Client: Which surface of the target, an mRNA interferase, does this antibody Fv cover?

Consultant: It covers a largely hydrophobic patch formed by the last helix, the chain end beyond it, and neighbouring strand and loop residues. Every structure and outcome here is computed by a predictive model, with nothing measured in a lab.

Client: These are the sequences, with the antibody's heavy chain (HC) and light chain (LC) each numbered sequentially.

Target: MKKGDVYEVFLDPTLGSEQSGRRPAVIISGDLANTNLNTVIVVPFTTKLKKYHNNLILNPNKKNGLSKKSEAMPIHIRSLAKERLKVKIGTLTVSEMNKIIDGLEKIIKY

Starting design: VH: QVQLVQSGAEVKKPGASVKVSCKASGYTGDILVYHWVRQAPGQGLEWMGRILWLLSLIKYAPRLQDRVTMTRDTSTSTVYMELSSLRSEDTAVYYCARRNILHPEKGDVWGQGTTVTVSS VL: DVVMTQSPLSLPVTLGQPASISCKSSQSFDSEYDLELFNWFQQRPGQSPRRLIYKVSNRLSGVPDRFSGSGSGTDFTLKISRVEAEDVGVYYCMQALENPDTFGQGTRLEIK

Modelled complex:
């Protein structure tokens, strides 16, 4: 499990306003933490496009492993137990990862 | 019930450093952003910076960035603000505040404030 | 830095009467996203500050409906329809449009 890897994850059970269900998510935590901890930090995708300002929207391709046009949702960032990450389906580019981090920084300004 | 408990008052000499702690009780598992805000005697509020708890993503006020360091300790649910090269104008009450950005309608949780006095 | 200029700085009000506080920004809030970055805070005597209004006009939970916010561009207003004794304190507008976040100078509300 490395930063930038896209996994199919189980988000249930959830707490509060957390996004739920089985869906793709990208690992955004660093590889030192990914190796040494039982958890990883992820940003999930949704196919119900909200088109929020600055959210990354991706078309499916072989590299990212997405099945449909998807929006990364930094507001639903989560720490997950590694057993919730089922199948690696792809990877994001450095540029795509930077867009996710930029979006996260904008929502934590509020 | 969430509370932020800050470390006690400090008296420092010019040129010293101070490290203020802010410990959370009653964790909630959403996106948490900690802000540090200070208030000099009889003055308004000055924002110092913020840290995103989950990833340690930090932004400092540019005026303070050379002297301020923010860190966090996940094992104790504590954030820290350290201010170095203290001057008399750094005399203030230092507040930590925590925001859950998924529930903006619930507002912030604020610490009780920490008085730092810088005098020769 | 974005400068937030409040007026008046001192606001003596008769109990039960309305109060209005102005905040002018040196930088315009031009988009719907920009407006999400405008807030009002209240600090009662001897207490820590608290957020009162977020996104220009949205009251936080537990904030009485006698408080209302409005504005756009560079001009923002906080209104209290009928001032109560518990409203005594200092009110600050705040922007997170540009780093650093900045507060207005504060408006001290007092019962005369």
């Amino acid at each position: 499990m490395k930063k930038g890897d896209v996994y199919e994850v189980f988000l249930d059970p959830t707490l509060g306003s957390e996004q739920s269900g089985r869906r793709p998510a990208v690992i955004i935590s660093g590889d030192l933490a990914n190796t040494n901890l039982n958890t990883v930090i992820v940003v999930p995708f949704t196919t119900k496009l909200k088109k929020y300002h600055n959210n990354l929207i991706l078309n499916p391709n072989k590299k990212n492993g997405l099945s449909k046009k998807s929006e990364a949702m930094p507001i639903h960032i989560r720490s997950l137990a590694k057993e919730r990450l089922k199948v690696k389906i792809g990877t994001l580019t450095v540029s795509e990862m930077n867009k996710i981090i930029d979006g996260l920084e904008k929502i934590i300004k509020y | 019930q969430v509370q932020l408990v800050q470390s006690g008052a400090e008296v420092k000499k010019p040129g010293a450093s101070v490290k203020v702690s802010c410990k959370a009780s009653g964790y909630t598992g959403d996106i948490l952003v900690y802000h540090w805000v200070r208030q000099a005697p009889g003055q308004g509020l000055e924002w110092m910076g913020r840290i995103l708890w989950l990833l340690s993503l930090i932004k400092y006020a540019p005026r303070l960035q050379d002297r301020v360091t923010m860190t966090r300790d996940t094992s104790t649910s504590t954030v820290y603000m350290e201010l170095s090269s203290l001057r008399s104008e750094d005399t203030a009450v230092y507040y930590c505040a925590r925001r859950n950005i998924l529930h903006p309608e619930k507002g912030d949780v604020w610490g009780q404030g920490t008085t730092v006095t810088v005098s020769s | 830095d974005v400068v937030m200029t409040q007026s008046p700085l001192s606001l003596p009000v008769t109990l039960g009467q309305p109060a209005s506080i102005s905040c002018k920004s040196s930088q315009s809030f031009d988009s719907e996203y920009d407006l999400e970055l405008f807030n009002w805070f209240q600090q009662r005597p001897g207490q820590s500050p608290r957020r009162l209004i977020y996104k220009v006009s949205n009251r936080l939970s537990g904030v009485p409906d006698r408080f209302s916010g409005s504005g756009s561009g560079t001009d923002f207003t906080l209104k209290i329809s009928r001032v109560e004794a518990e409203d005594v304190g200092v009110y600050y507008c705040m922007q997170a449009l540009e780093n650093p976040d900045t507060f207005g100078q504060g408006t001290r509300l007092e019962i005369k």

LC Tyr33, in CDR-L1, rests against target His53. Is complex formation favoured or disfavoured by LC p.Tyr33Glu?

Consultant: Favoured, in the prediction, so this becomes the best design so far. Glutamate still meets His53 and may suit its polar ring. Elsewhere, target Tyr110 gains contacts with HC Asp108 and LC Ala96, and its backbone hydrogen-bonds to LC Asn39 in place of HC Arg99, so the benefit may be indirect.

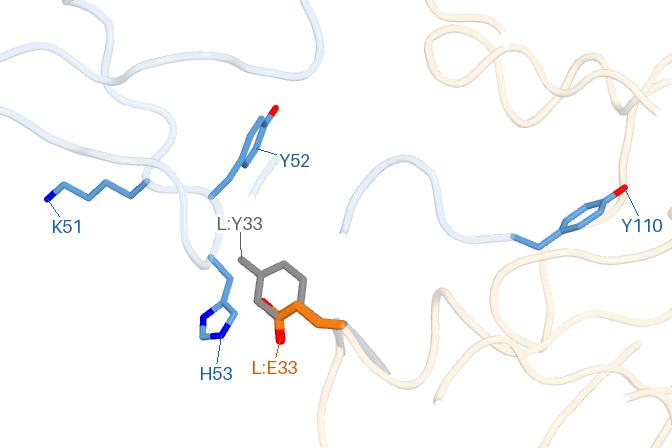
LC p.Tyr33Glu is shown near target Lys51, Tyr52 and His53, with the old side chain gray, the new one orange and target residues blue. Here and below, any dashes link polar atoms that lie close in one sampled model; the text follows the consensus of the predictions, so the two can differ.

Client: HC Val33, in CDR-H1, sits against target Ile108. Is HC p.Val33Phe likely to hurt the interaction?

Consultant: Yes, it is predicted to hurt badly, and valine stays. The model cannot place the antibody with confidence, so there are no new contacts to read. The ring is probably too large for the space beside the helix.

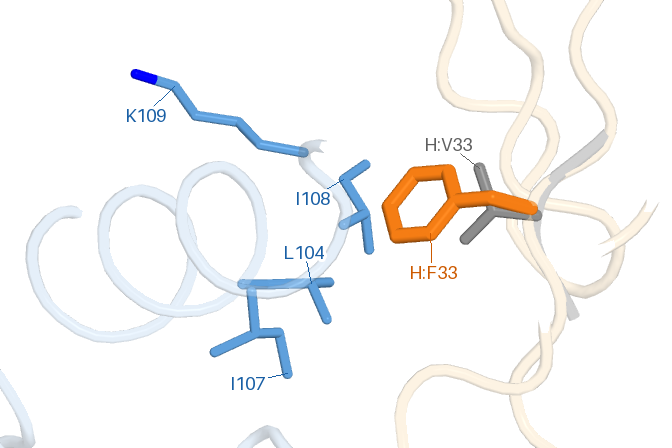
HC p.Val33Phe is overlaid on the earlier design's pose beside target Leu104, Ile107 and Ile108.

Client: LC Leu37, in CDR-L1, lies against target Lys109. What's LC p.Leu37Tyr likely to do to binding?

Consultant: The prediction is enhanced binding, and the mutation is carried forward. Tyrosine keeps the Lys109 contact and adds a hydrogen bond to the backbone of target Lys106. That pairing of ring and hydroxyl plausibly outweighs a lost contact between HC Ile31 and target Ile75.

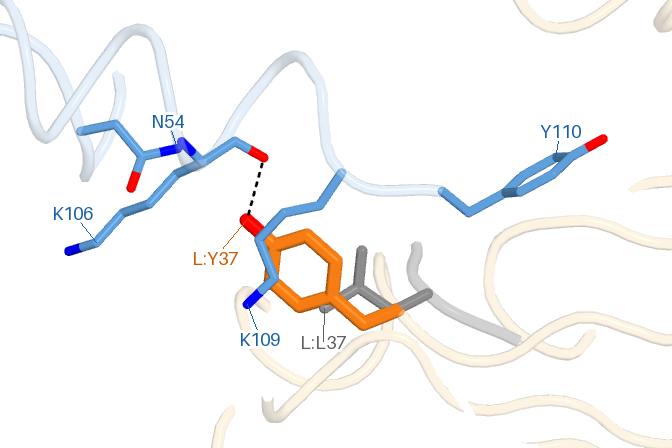
LC p.Leu37Tyr is shown with target Asn54, Lys106, Lys109 and Tyr110.

Client: HC Leu54, in CDR-H2, touches target Ile41, Ile77 and Arg78. Classify HC p.Leu54Val as affinity-enhancing, affinity-reducing or neutral.

Consultant: Neutral, as modelled, so leucine stays. The shorter valine loses Arg78 but reaches both isoleucines, which suggests that the hydrophobic contacts matter more here.

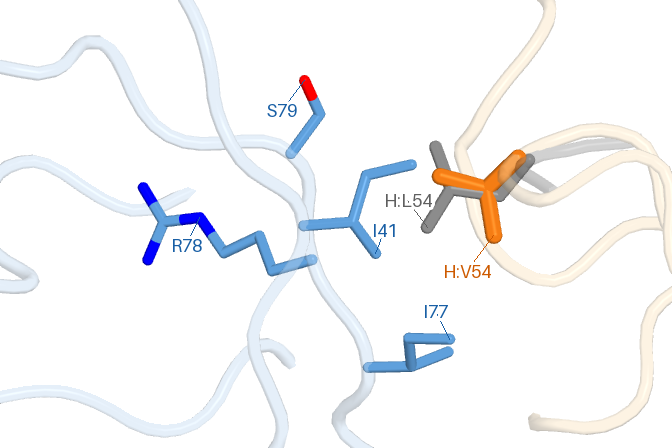
HC p.Leu54Val is shown with target Ile41, Ile77, Arg78 and Ser79.

Client: HC Arg99, in CDR-H3, hydrogen-bonds to the backbone of target Lys109 and leans on Tyr110. Tell me what HC p.Arg99His does to affinity.

Consultant: It leaves predicted affinity about unchanged and is not kept. Histidine retains the Tyr110 contact without the hydrogen bond, so that bond appears dispensable.

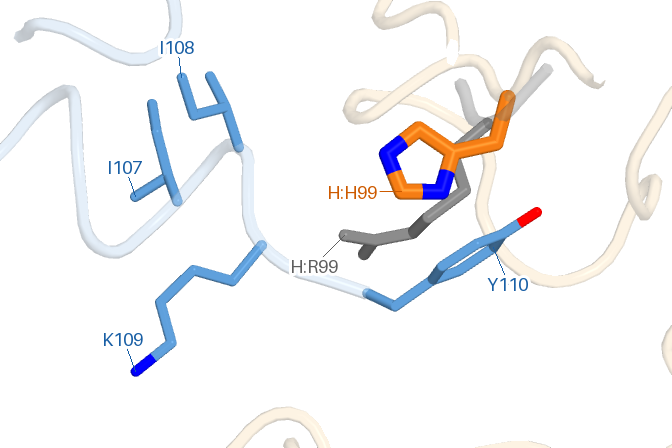
HC p.Arg99His is shown beside target Ile108, Lys109 and Tyr110.

Client: HC Gly29, in CDR-H1, only grazes target Glu18. What is the impact of HC p.Gly29Ile on binding strength?

Consultant: Computed binding strength is essentially unaffected, and glycine stays. Isoleucine finds no consistent partner on the target, so its extra bulk probably contributes little.

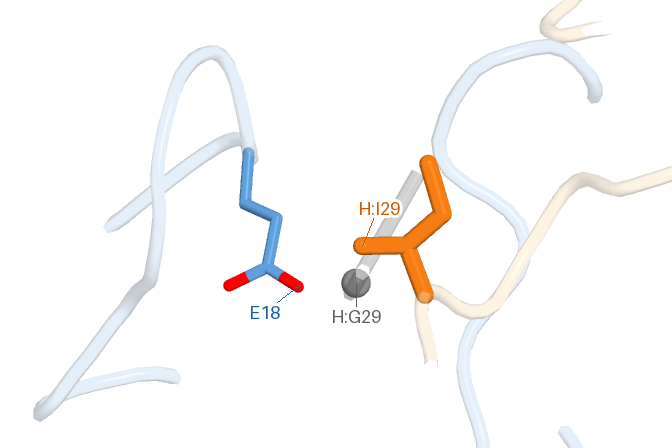
HC p.Gly29Ile is shown with target Glu18.

Client: HC His35, in CDR-H1, contacts target Tyr110. Does HC p.His35Ile favour or disfavour complex formation?

Consultant: It is predicted to disfavour it strongly and is dropped. Isoleucine still touches Tyr110, which gains contacts with HC Val33 and HC Arg98. However, LC Asn39 loses its hydrogen bond to Tyr110, and HC Ile101 loses target Ile75 and Ile107. A branched, nonpolar side chain may change how the target's chain end is seated.

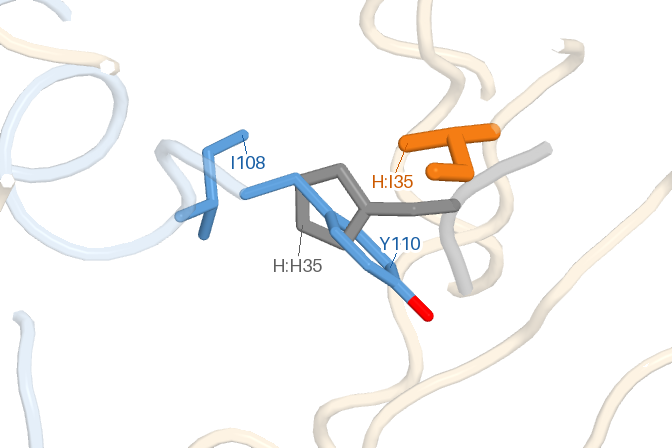
HC p.His35Ile is shown with target Ile108 and Tyr110.

Client: At that same histidine against target Tyr110, is HC p.His35Leu likely to hurt the interaction?

Consultant: Yes, it is expected to, though less severely, and histidine stays. Leucine makes no stable target contact, and Tyr110 loses both its hydrogen bond with LC Asn39 and its contact with LC Phe41. Both aliphatic replacements cost that bond, suggesting that histidine's flat, polar ring helps organize the pocket.

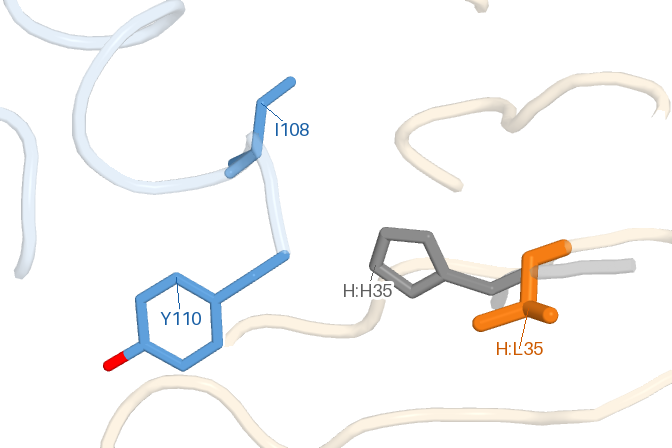
HC p.His35Leu is shown with target Ile108 and Tyr110.

Client: Back at HC Arg99, which holds the target's Lys109 backbone and touches Tyr110, what's HC p.Arg99Glu likely to do to binding?

Consultant: It is predicted to diminish binding greatly, so arginine stays. No reliable bound arrangement emerges. Tyr110 ends the modelled target chain, so glutamate may repel its terminal carboxylate, a problem the tolerated histidine would not have.

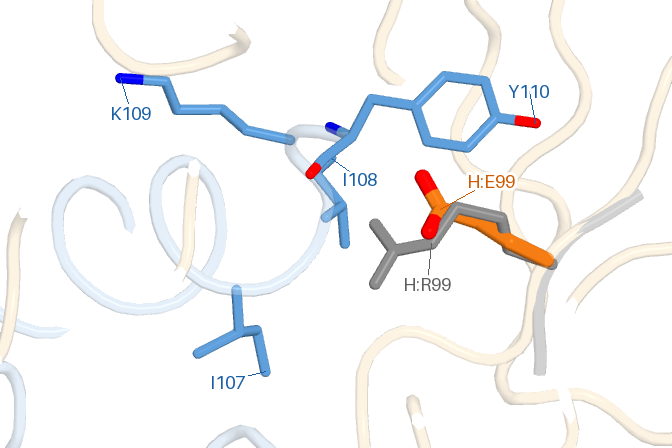
HC p.Arg99Glu is overlaid on the earlier design's pose beside target Ile108, Lys109 and Tyr110.

Client: HC Ile31, in CDR-H1, touches target Ile77, and LC Glu33 touches target His53. How would you classify a variant combining HC p.Ile31His with the reversion LC p.Glu33Tyr?

Consultant: Affinity-enhancing in the prediction, so both mutations enter the best design so far. HC His31 hydrogen-bonds to the Ile77 backbone, while LC Tyr33 keeps the His53 contact. HC Asp30 gains a hydrogen bond to the backbone of target Ser79, and HC Lys59 gains a salt bridge with target Glu105, although HC Ile101 loses target Ile75. The added polar contacts may explain the gain, but neither mutation is tested alone in this background, so the credit belongs to the pair.

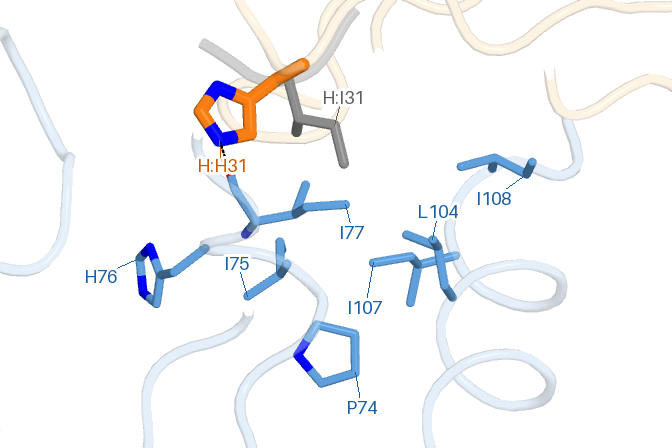
HC p.Ile31His is shown with target Ile75, His76, Ile77 and nearby residues.

Client: LC Asn39, in CDR-L1, hydrogen-bonds to the backbone of target Tyr110. Tell me what LC p.Asn39Phe does to affinity.

Consultant: It lowers modelled affinity, and asparagine stays. Phenylalanine presses against Tyr110, but its ring cannot donate the hydrogen bond, and nonpolar contact is apparently a poor substitute.

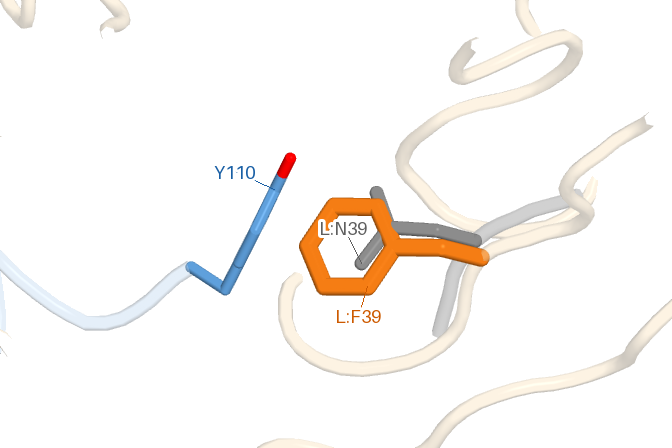
LC p.Asn39Phe is shown with target Tyr110.

Client: LC Glu36, in CDR-L1, has only marginal contact with target Tyr110. Identify the impact of LC p.Glu36Arg on binding strength.

Consultant: Predicted binding strength is about the same, and glutamate stays. Arginine also just brushes Tyr110, so this position is probably too peripheral for a charge reversal to matter.

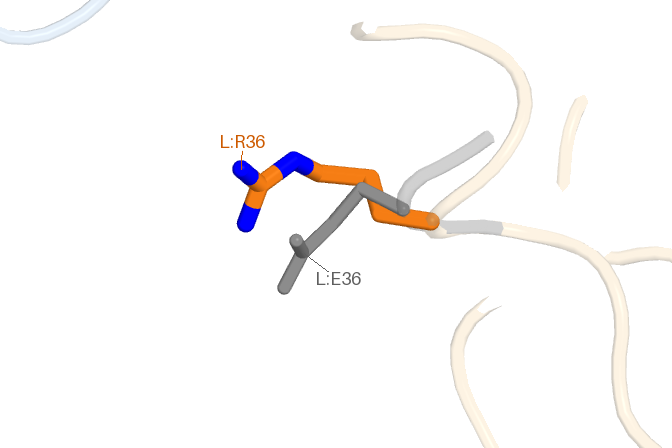
LC p.Glu36Arg is shown with no target residue close enough to be drawn.

Client: HC Arg99 now hydrogen-bonds to the target backbone at Ile108 and Lys109 and touches Tyr110, whose backbone LC Asn39 holds. Is complex formation favoured or disfavoured by HC p.Arg99Lys together with LC p.Asn39Asp?

Consultant: Strongly disfavoured, as computed, and neither is kept. Both new residues scarcely reach Tyr110, those hydrogen bonds disappear, and HC Asp108 loses its contact with Tyr110. Lysine lacks arginine's broad hydrogen-bonding head, and aspartate may repel the chain end, but their shares of the loss cannot be separated.

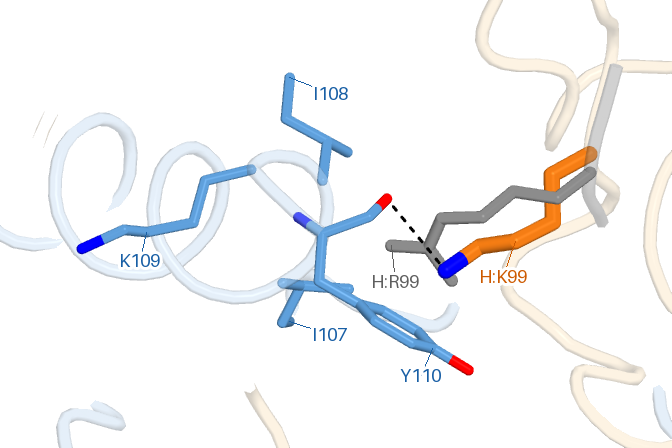
HC p.Arg99Lys is shown beside target Ile108, Lys109 and Tyr110.

Client: HC Leu102, in CDR-H3, rests on target Ile75. Is HC p.Leu102Ile likely to hurt the interaction?

Consultant: No, the predicted interaction stays about the same, and leucine is retained. Isoleucine touches Ile75 too, so either hydrophobic shape seems to serve.

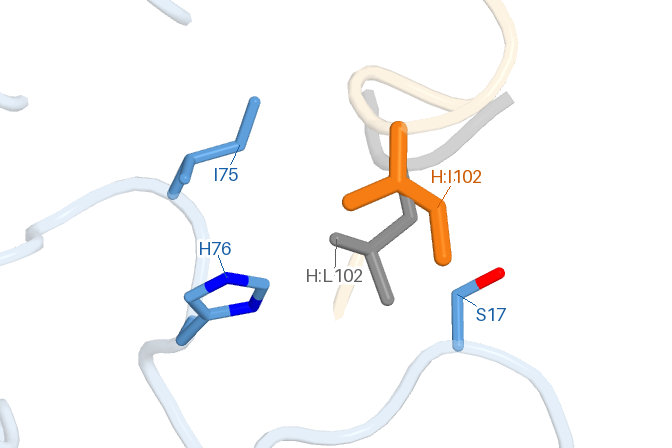
HC p.Leu102Ile is shown with target Ser17, Ile75 and His76.

Client: The restored LC Tyr33 lies against target His53. What's LC p.Tyr33Leu likely to do to binding?

Consultant: Little or nothing is predicted, so tyrosine stays. Leucine keeps the His53 contact, suggesting that an aromatic ring is unnecessary. Glutamate makes that contact too, so it does not explain glutamate's earlier advantage.

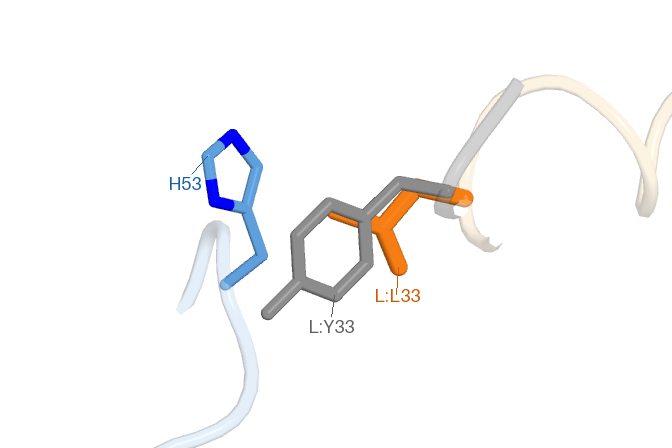
LC p.Tyr33Leu is shown with target His53.

Client: Which design is best overall?

Consultant: It is the one that differs from the start by HC p.Ile31His and LC p.Leu37Tyr, with LC position 33 back at tyrosine. Its predicted binding is far better than the starting design's, and its interface is modelled with confidence.

Final design: VH: QVQLVQSGAEVKKPGASVKVSCKASGYTGDHLVYHWVRQAPGQGLEWMGRILWLLSLIKYAPRLQDRVTMTRDTSTSTVYMELSSLRSEDTAVYYCARRNILHPEKGDVWGQGTTVTVSS VL: DVVMTQSPLSLPVTLGQPASISCKSSQSFDSEYDLEYFNWFQQRPGQSPRRLIYKVSNRLSGVPDRFSGSGSGTDFTLKISRVEAEDVGVYYCMQALENPDTFGQGTRLEIK

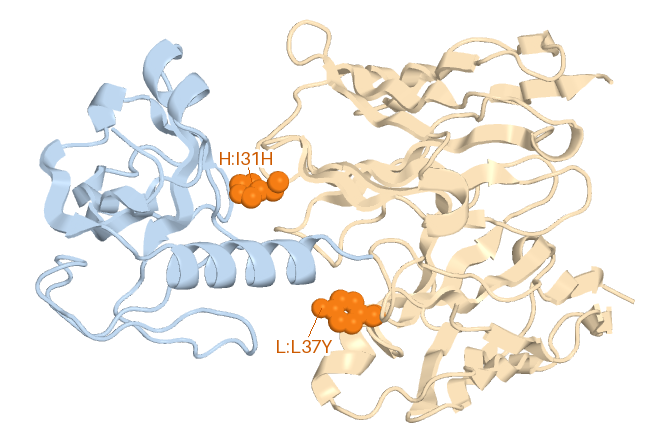
The whole final complex is shown with the target pale blue, the binder pale orange and the side chains that differ from the start as orange spheres.

Client: What does this target want from a binder?

Consultant: The predictions favour aliphatic side chains over its hydrophobic patch. HC Val33, Leu52, Leu57 and Ile101 cover the target helix around Leu104, Ile107 and Ile108, while HC Leu54, Leu55 and Leu102 cover target Ile41, Ile75 and Ile77.

They also favour a pocket with hydrogen-bond donors for target Lys109 and Tyr110, built from HC His35, HC Arg99 and LC Asn39, with support from HC Asp108 and the backbone of LC Ala96 and Leu97. Further out, the preferred design reaches target backbone through LC Tyr37, HC His31 and HC Asp30, and pairs HC Lys59 with target Glu105.

Conservative swaps at HC 54 and 102 appear tolerated, as do the changes tried at HC 29, LC 33 and LC 36. The predictions argue against a bulky ring at HC 33, aliphatic replacements at HC 35, an acid at HC 99, phenylalanine at LC 39, and lysine at HC 99 combined with aspartate at LC 39.